# Shaping a minibinder against a Haloprofundus DUF371 protein

The starting design was a helical minibinder of 72 residues, and it had no reliable modelled pose on its target, a DUF371 domain-containing protein from Haloprofundus.

Target sequence: MKEEVVRARGHENVSARHASTFEVTSDDWLTPAGDCILAVDADRTPADFDPAFVDACRNENARIVATFEVDGVTERVEGHGHPDLTFEGDRSMVGRTSDHTDDRTIMLGAAFAAEGFDRELVDALADGAELTLTLRVGGGADD

Starting binder: QKYTEEEVEEIAKEVVKYYKKNGLSPNVVLMILEILKEEDIEKAKLFLKYLKKYSPNLDPDDVDQFKKYLEQ

All structures here were computed, and each verdict on binding is a prediction from a modelled interface, not a measurement. Every round altered the best design so far, called the reference.

## Helix 2

Round 1 tried p.Pro26Val, at a proline with no assignable contacts, given the uncertain pose. The binder bearing it was predicted to engage the target more tightly than the start, and became the reference. Val26 only grazed target Glu23, Cys36, Ile37 and Arg104. Valine restores a backbone NH and offers a small hydrophobic surface, either of which may have helped the helix settle.

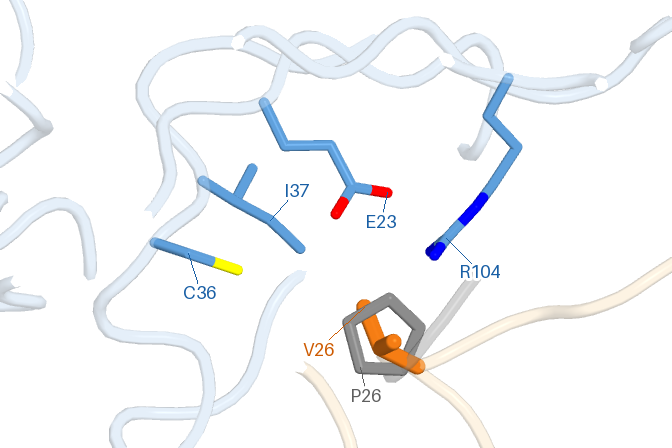
p.Pro26Val near target Glu23, Cys36, Ile37 and Arg104, with the old side chain gray, the new one orange and target residues blue. In every panel, a dashed line is a polar contact in that particular model; the text counts only contacts that most of the models share.

Round 2 tested p.Glu34Val, replacing a glutamate that hydrogen-bonded to target Thr31. The predicted binding call improved, and the change was kept. Val34 lightly brushed target Thr31 and Ala33, while binder Gln65 shifted its hydrogen bonding from the side chain of target Asp35 to the backbone of Asp35 and Cys36. Shedding a negative charge near this acidic target may have outweighed the lost bond.

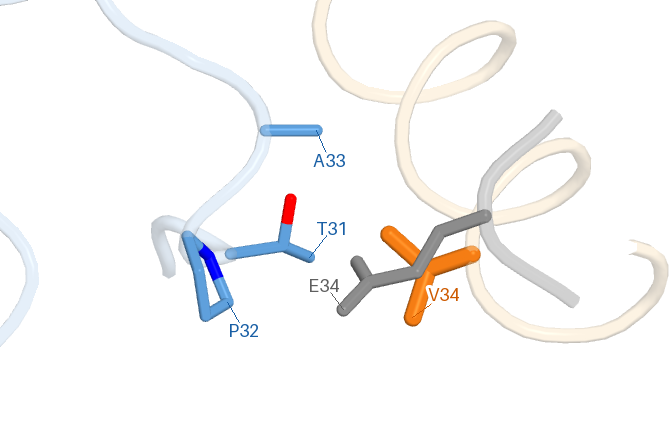
p.Glu34Val beside target Thr31, Pro32 and Ala33.

## Helix 4

Round 3 brought p.Tyr69Phe, at a ring resting against target Ala33. The modelled interaction lost strength against the reference, so tyrosine stayed. Phenylalanine made the same contact, leaving no local explanation, although binder Gln65 gave up its new bonds to the target backbone.

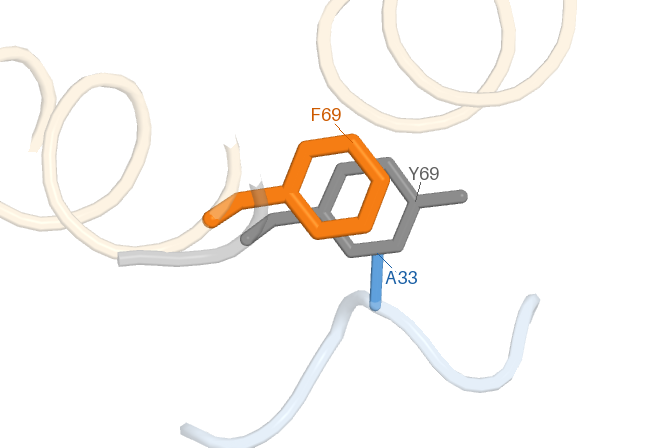
p.Tyr69Phe beside target Ala33.

Round 4 introduced p.Pro60Leu, where proline leaned on target His100. With this change included, the binder was expected to underperform the reference, and it was dropped. Leucine found no lasting contact, and binder Asp62 came close to the like-charged target Asp102. Proline probably both supplied packing and shaped the start of helix 4.

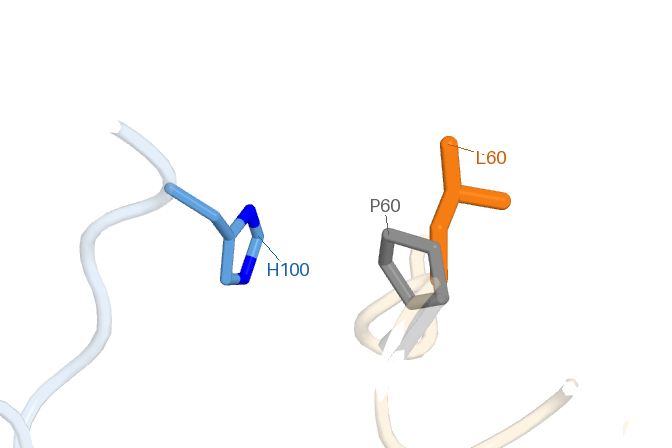
p.Pro60Leu near target His100.

## Helix 2 and the loop leading into it

Round 5 combined p.Asn27Phe + p.Val34Leu. Asn27 had hydrogen-bonded to target Asp27 and the Trp29 backbone while packing against Trp29, and Val34 had skimmed target Thr31 and Ala33. The pair was predicted to strongly disfavor complex formation and was discarded. No trustworthy pose remained. A bulky ring cannot replace asparagine's hydrogen bonds, but this round could not separate the two changes.

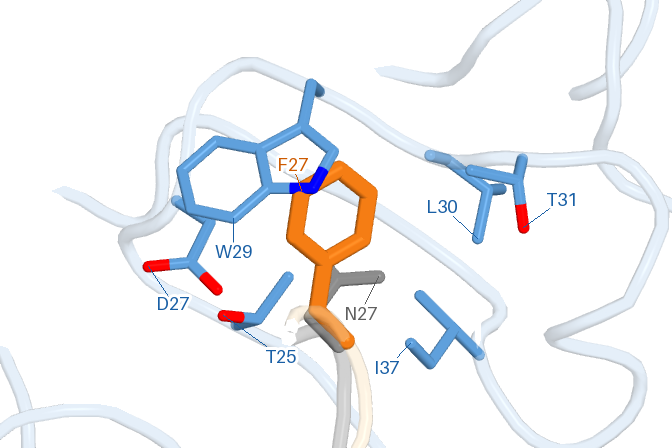
p.Asn27Phe, with the variant laid onto the earlier design's pose, among target Thr25, Asp27, Trp29, Leu30, Thr31 and Ile37.

Round 6 tried p.Leu24Pro, at a loop residue lying against target Arg104. The variant was a better predicted binder and became the reference. Proline kept that packing, while binder Ser25 lost a hydrogen bond to target Arg91. The contacts did not explain the gain; a stiffer loop is one possibility.

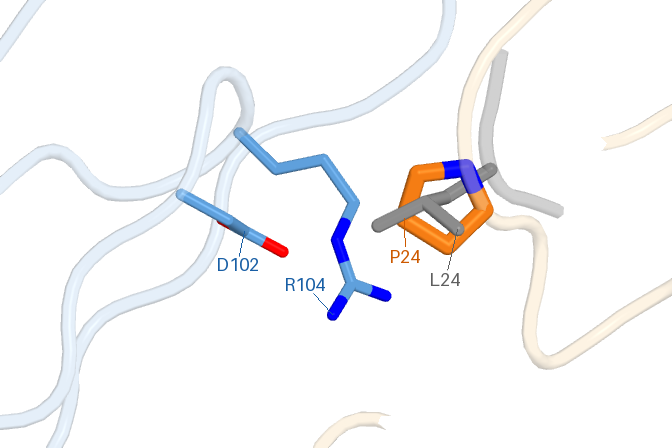
p.Leu24Pro near target Asp102 and Arg104.

Round 7 tested p.Asn27Leu, at the asparagine bonded to target Asp27 and the Trp29 backbone, now packing against Ile37 as well as Trp29. This binder was predicted to engage the target far less tightly, so asparagine stayed. Leucine nestled against target Trp29, Leu30 and Ile37 but made no hydrogen bonds, and binder Gln65 and Lys68 lost theirs to the target backbone. Because leucine is about asparagine's size, lost polarity was the likely problem.

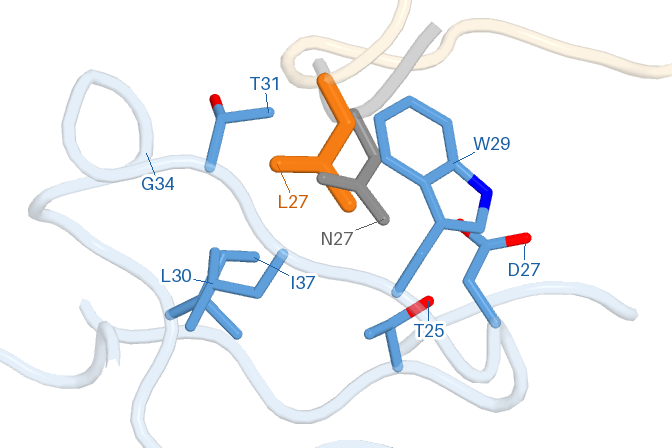
p.Asn27Leu among target Thr25, Asp27, Trp29, Leu30, Thr31, Gly34 and Ile37.

Round 8 brought p.Ser25His, at a loop serine that touched target Arg91. The computed binding call improved, and histidine was carried forward. It hydrogen-bonded to target Asp27 and Arg91, and packed against both and Trp29. Its ring can donate and accept hydrogen bonds, which plausibly suited a spot between an acid and a base.

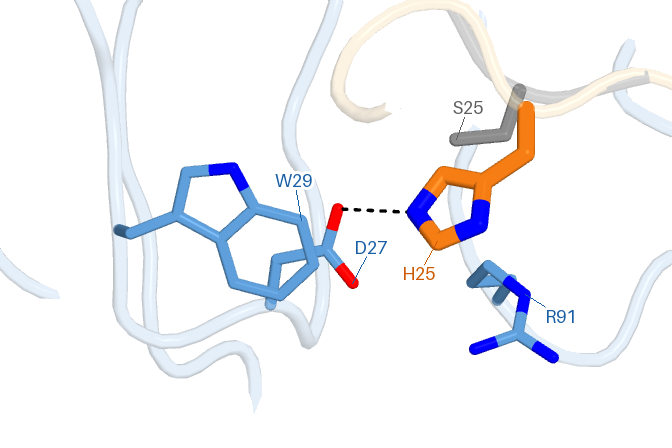
p.Ser25His beside target Asp27, Trp29 and Arg91.

## Across from the target loop around Ala33

Round 9 paired p.Leu30Gly + p.Gln65Met. Leu30 had rested on target Ala33, while Gln65 had packed against target His18 and Cys36 and bonded to the backbone of Asp35 and Cys36. The modelled interaction gained strength, and both changes entered the reference.

Gly30 scarcely reached target Thr31 and Ala33, and Met65 lay along target His18, Gly34, Asp35 and Cys36. Binder Val26 now packed against target Cys36 and Ile37, and binder Asn27 against target Leu30. Glycine may have let helix 2 sit closer while flexible methionine followed the loop's contour, but neither change was tested alone.

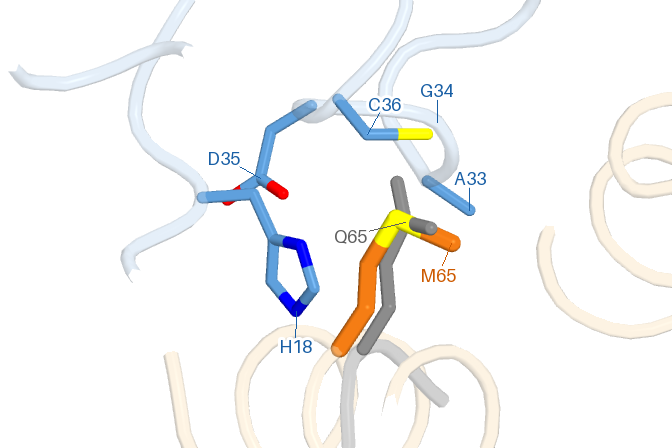
p.Gln65Met among target His18, Ala33, Gly34, Asp35 and Cys36.

## Helix 4 and the loop before it

Round 10 introduced p.Ser55Asp, at a loop serine with no persistent target contact. With it included, the binder was expected to track the reference closely, and it was not adopted. Aspartate also stayed clear of the target, presumably too distant for its charge to matter.

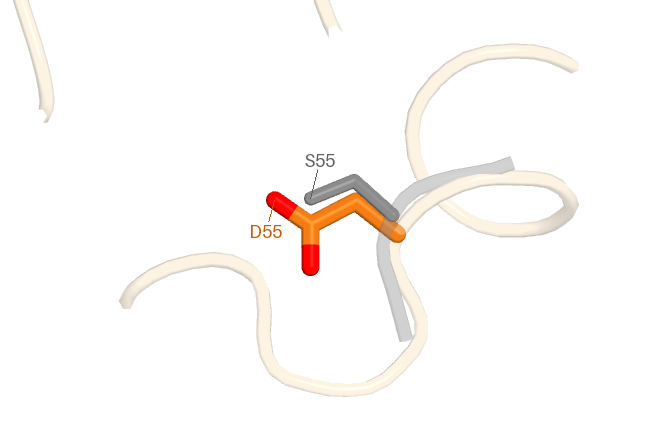
p.Ser55Asp, with no target residue near enough to draw.

Round 11 combined p.Met65Phe + p.Tyr69Val. Methionine had covered target His18 and Gly34 through Cys36, and tyrosine had covered target Pro32 and Ala33. The pair was predicted to disfavor complex formation heavily and was rejected. The model no longer placed the binder with confidence. A rigid ring at 65 may have crowded the loop, or a short valine at 69 may have left it uncovered, or both.

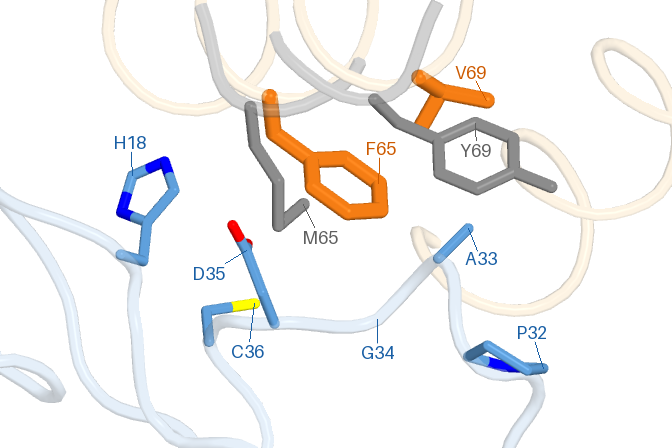
p.Met65Phe + p.Tyr69Val near target His18, Pro32, Ala33, Gly34, Asp35 and Cys36.

Round 12 tried p.Lys67Glu, at a lysine without a stable target partner. The variant was about as good a predicted binder as the reference, which stayed in place. Glutamate found no partner either, suggesting that this position lay outside the interface.

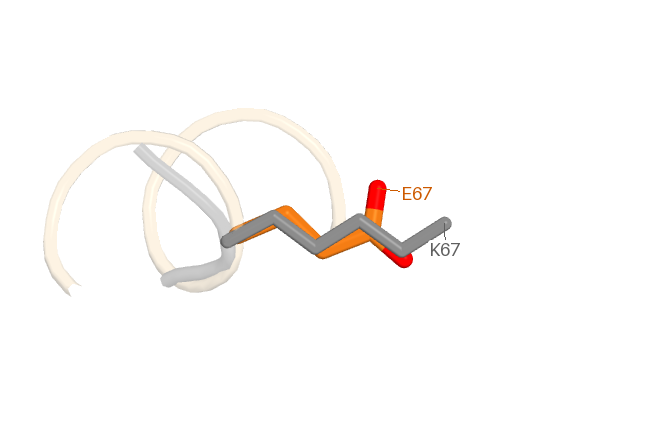
p.Lys67Glu, with no target residue within drawing range.

Round 13 tested p.Lys68Arg, where lysine formed a salt bridge with target Asp35 and a hydrogen bond to the target Arg17 backbone. This binder was predicted to engage about as tightly as the reference, and lysine was retained. Arginine kept the salt bridge but not the backbone bond, so positive charge was probably the more important feature.

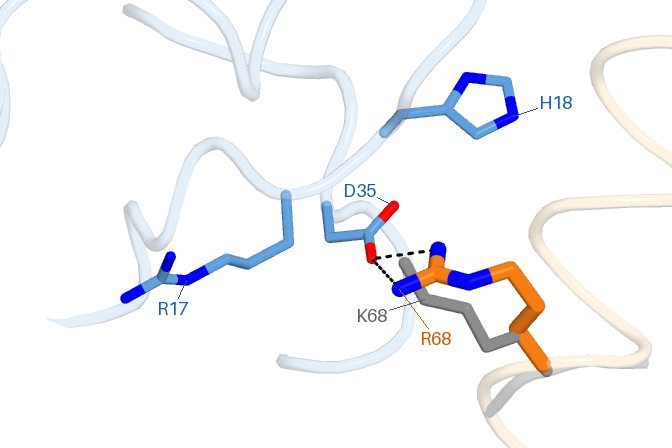
p.Lys68Arg beside target Arg17, His18 and Asp35.

Round 14 brought p.Asp64Glu, at an aspartate just brushing target His18. The predicted binding call was essentially unchanged, and so was the reference. Glutamate made the same faint contact, its extra length apparently adding nothing.

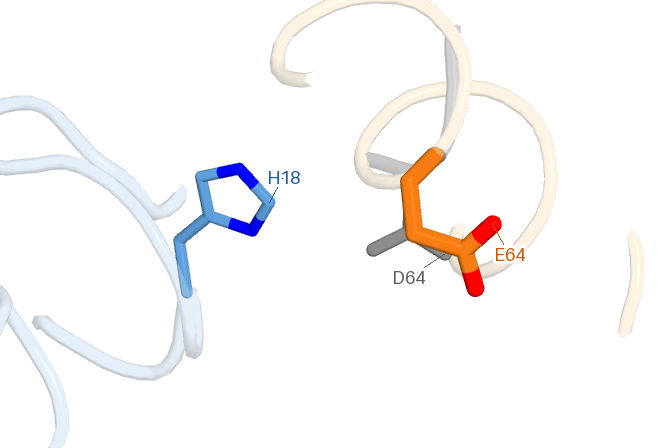
p.Asp64Glu near target His18.

## Along the target stretch from Asp27 to Ala33

Round 15 introduced p.Asn27Thr, at the asparagine that bonded to target Asp27 and the Trp29 backbone and packed against Trp29 and Leu30. The computed interaction lost strength, and the change was dropped. Threonine still bonded to target Asp27, but its bond to Trp29 came from the binder's backbone, and binder Val26 slipped off target Cys36. The loss was milder than with leucine, consistent with a hydroxyl only partly replacing the amide.

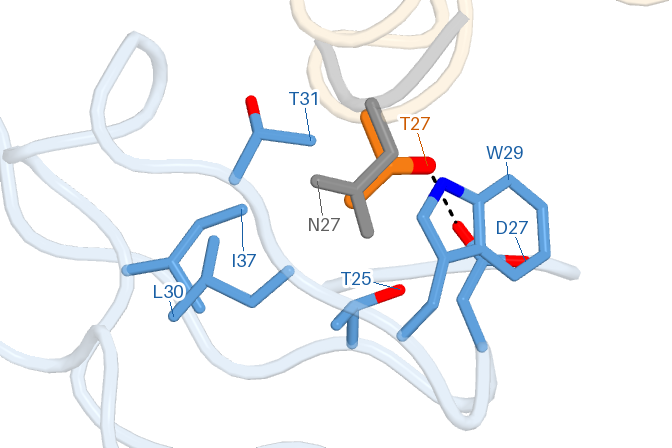
p.Asn27Thr among target Thr25, Asp27, Trp29, Leu30, Thr31 and Ile37.

Round 16 returned to p.Tyr69Phe, with the tyrosine now lying on target Pro32 as well as Ala33. With it included, the binder was expected to track the reference closely, and tyrosine stayed. Phenylalanine preserved both contacts, so the hydroxyl seemed dispensable here. The loss in round 3 may have depended on its surroundings, which then included Gln65.

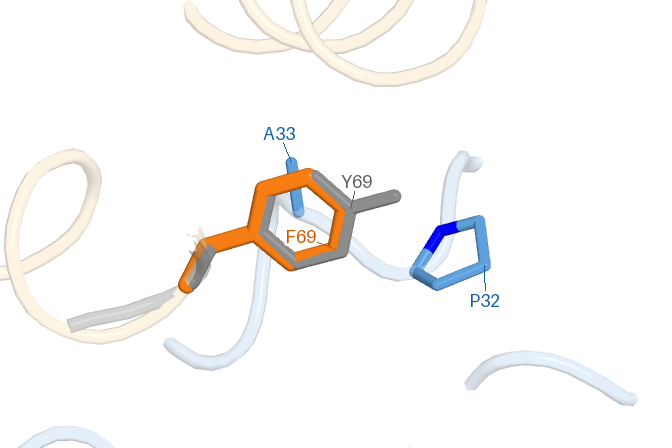
p.Tyr69Phe beside target Pro32 and Ala33.

## What the predictions favor

The best design was the one from round 9, carrying p.Leu24Pro + p.Ser25His + p.Pro26Val + p.Leu30Gly + p.Glu34Val + p.Gln65Met. It had a confidently modelled interface and far better predicted binding than the start.

Final binder: QKYTEEEVEEIAKEVVKYYKKNGPHVNVVGMILVILKEEDIEKAKLFLKYLKKYSPNLDPDDVDMFKKYLEQ

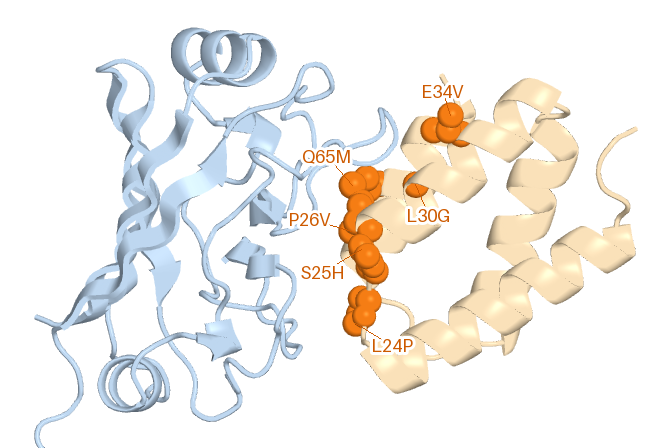
The whole final complex, with the target pale blue, the binder pale orange and side chains that differ from the start as orange spheres.

Around the start of helix 2, the predictions favored polar side chains: His25 bridging target Asp27 and Arg91, and Asn27 bonding to target Asp27 and the Trp29 backbone. Compact nonpolar residues suited their surroundings, with Pro24 on target Arg104, Val26 on target Cys36 and Ile37, and valine over glutamate at 34. Gly30 and Met65 were favored as a pair.

Helix 4 did best with Pro60 against target His100, an aromatic ring at 69 over target Pro32 and Ala33, and a positive charge at 68 facing target Asp35. Binder Asp59, Asp61 and Asp62 formed salt bridges with the target's Arg96 and Arg104 patch, binder Tyr18 bonded to target Arg91, and binder Met31 packed against target Trp29, though none of these was varied.

The changes tried at 55, 64 and 67 made little predicted difference. The models argued against a hydrophobic or shorter side chain at 27, leucine at 60, and phenylalanine at 65 combined with valine at 69.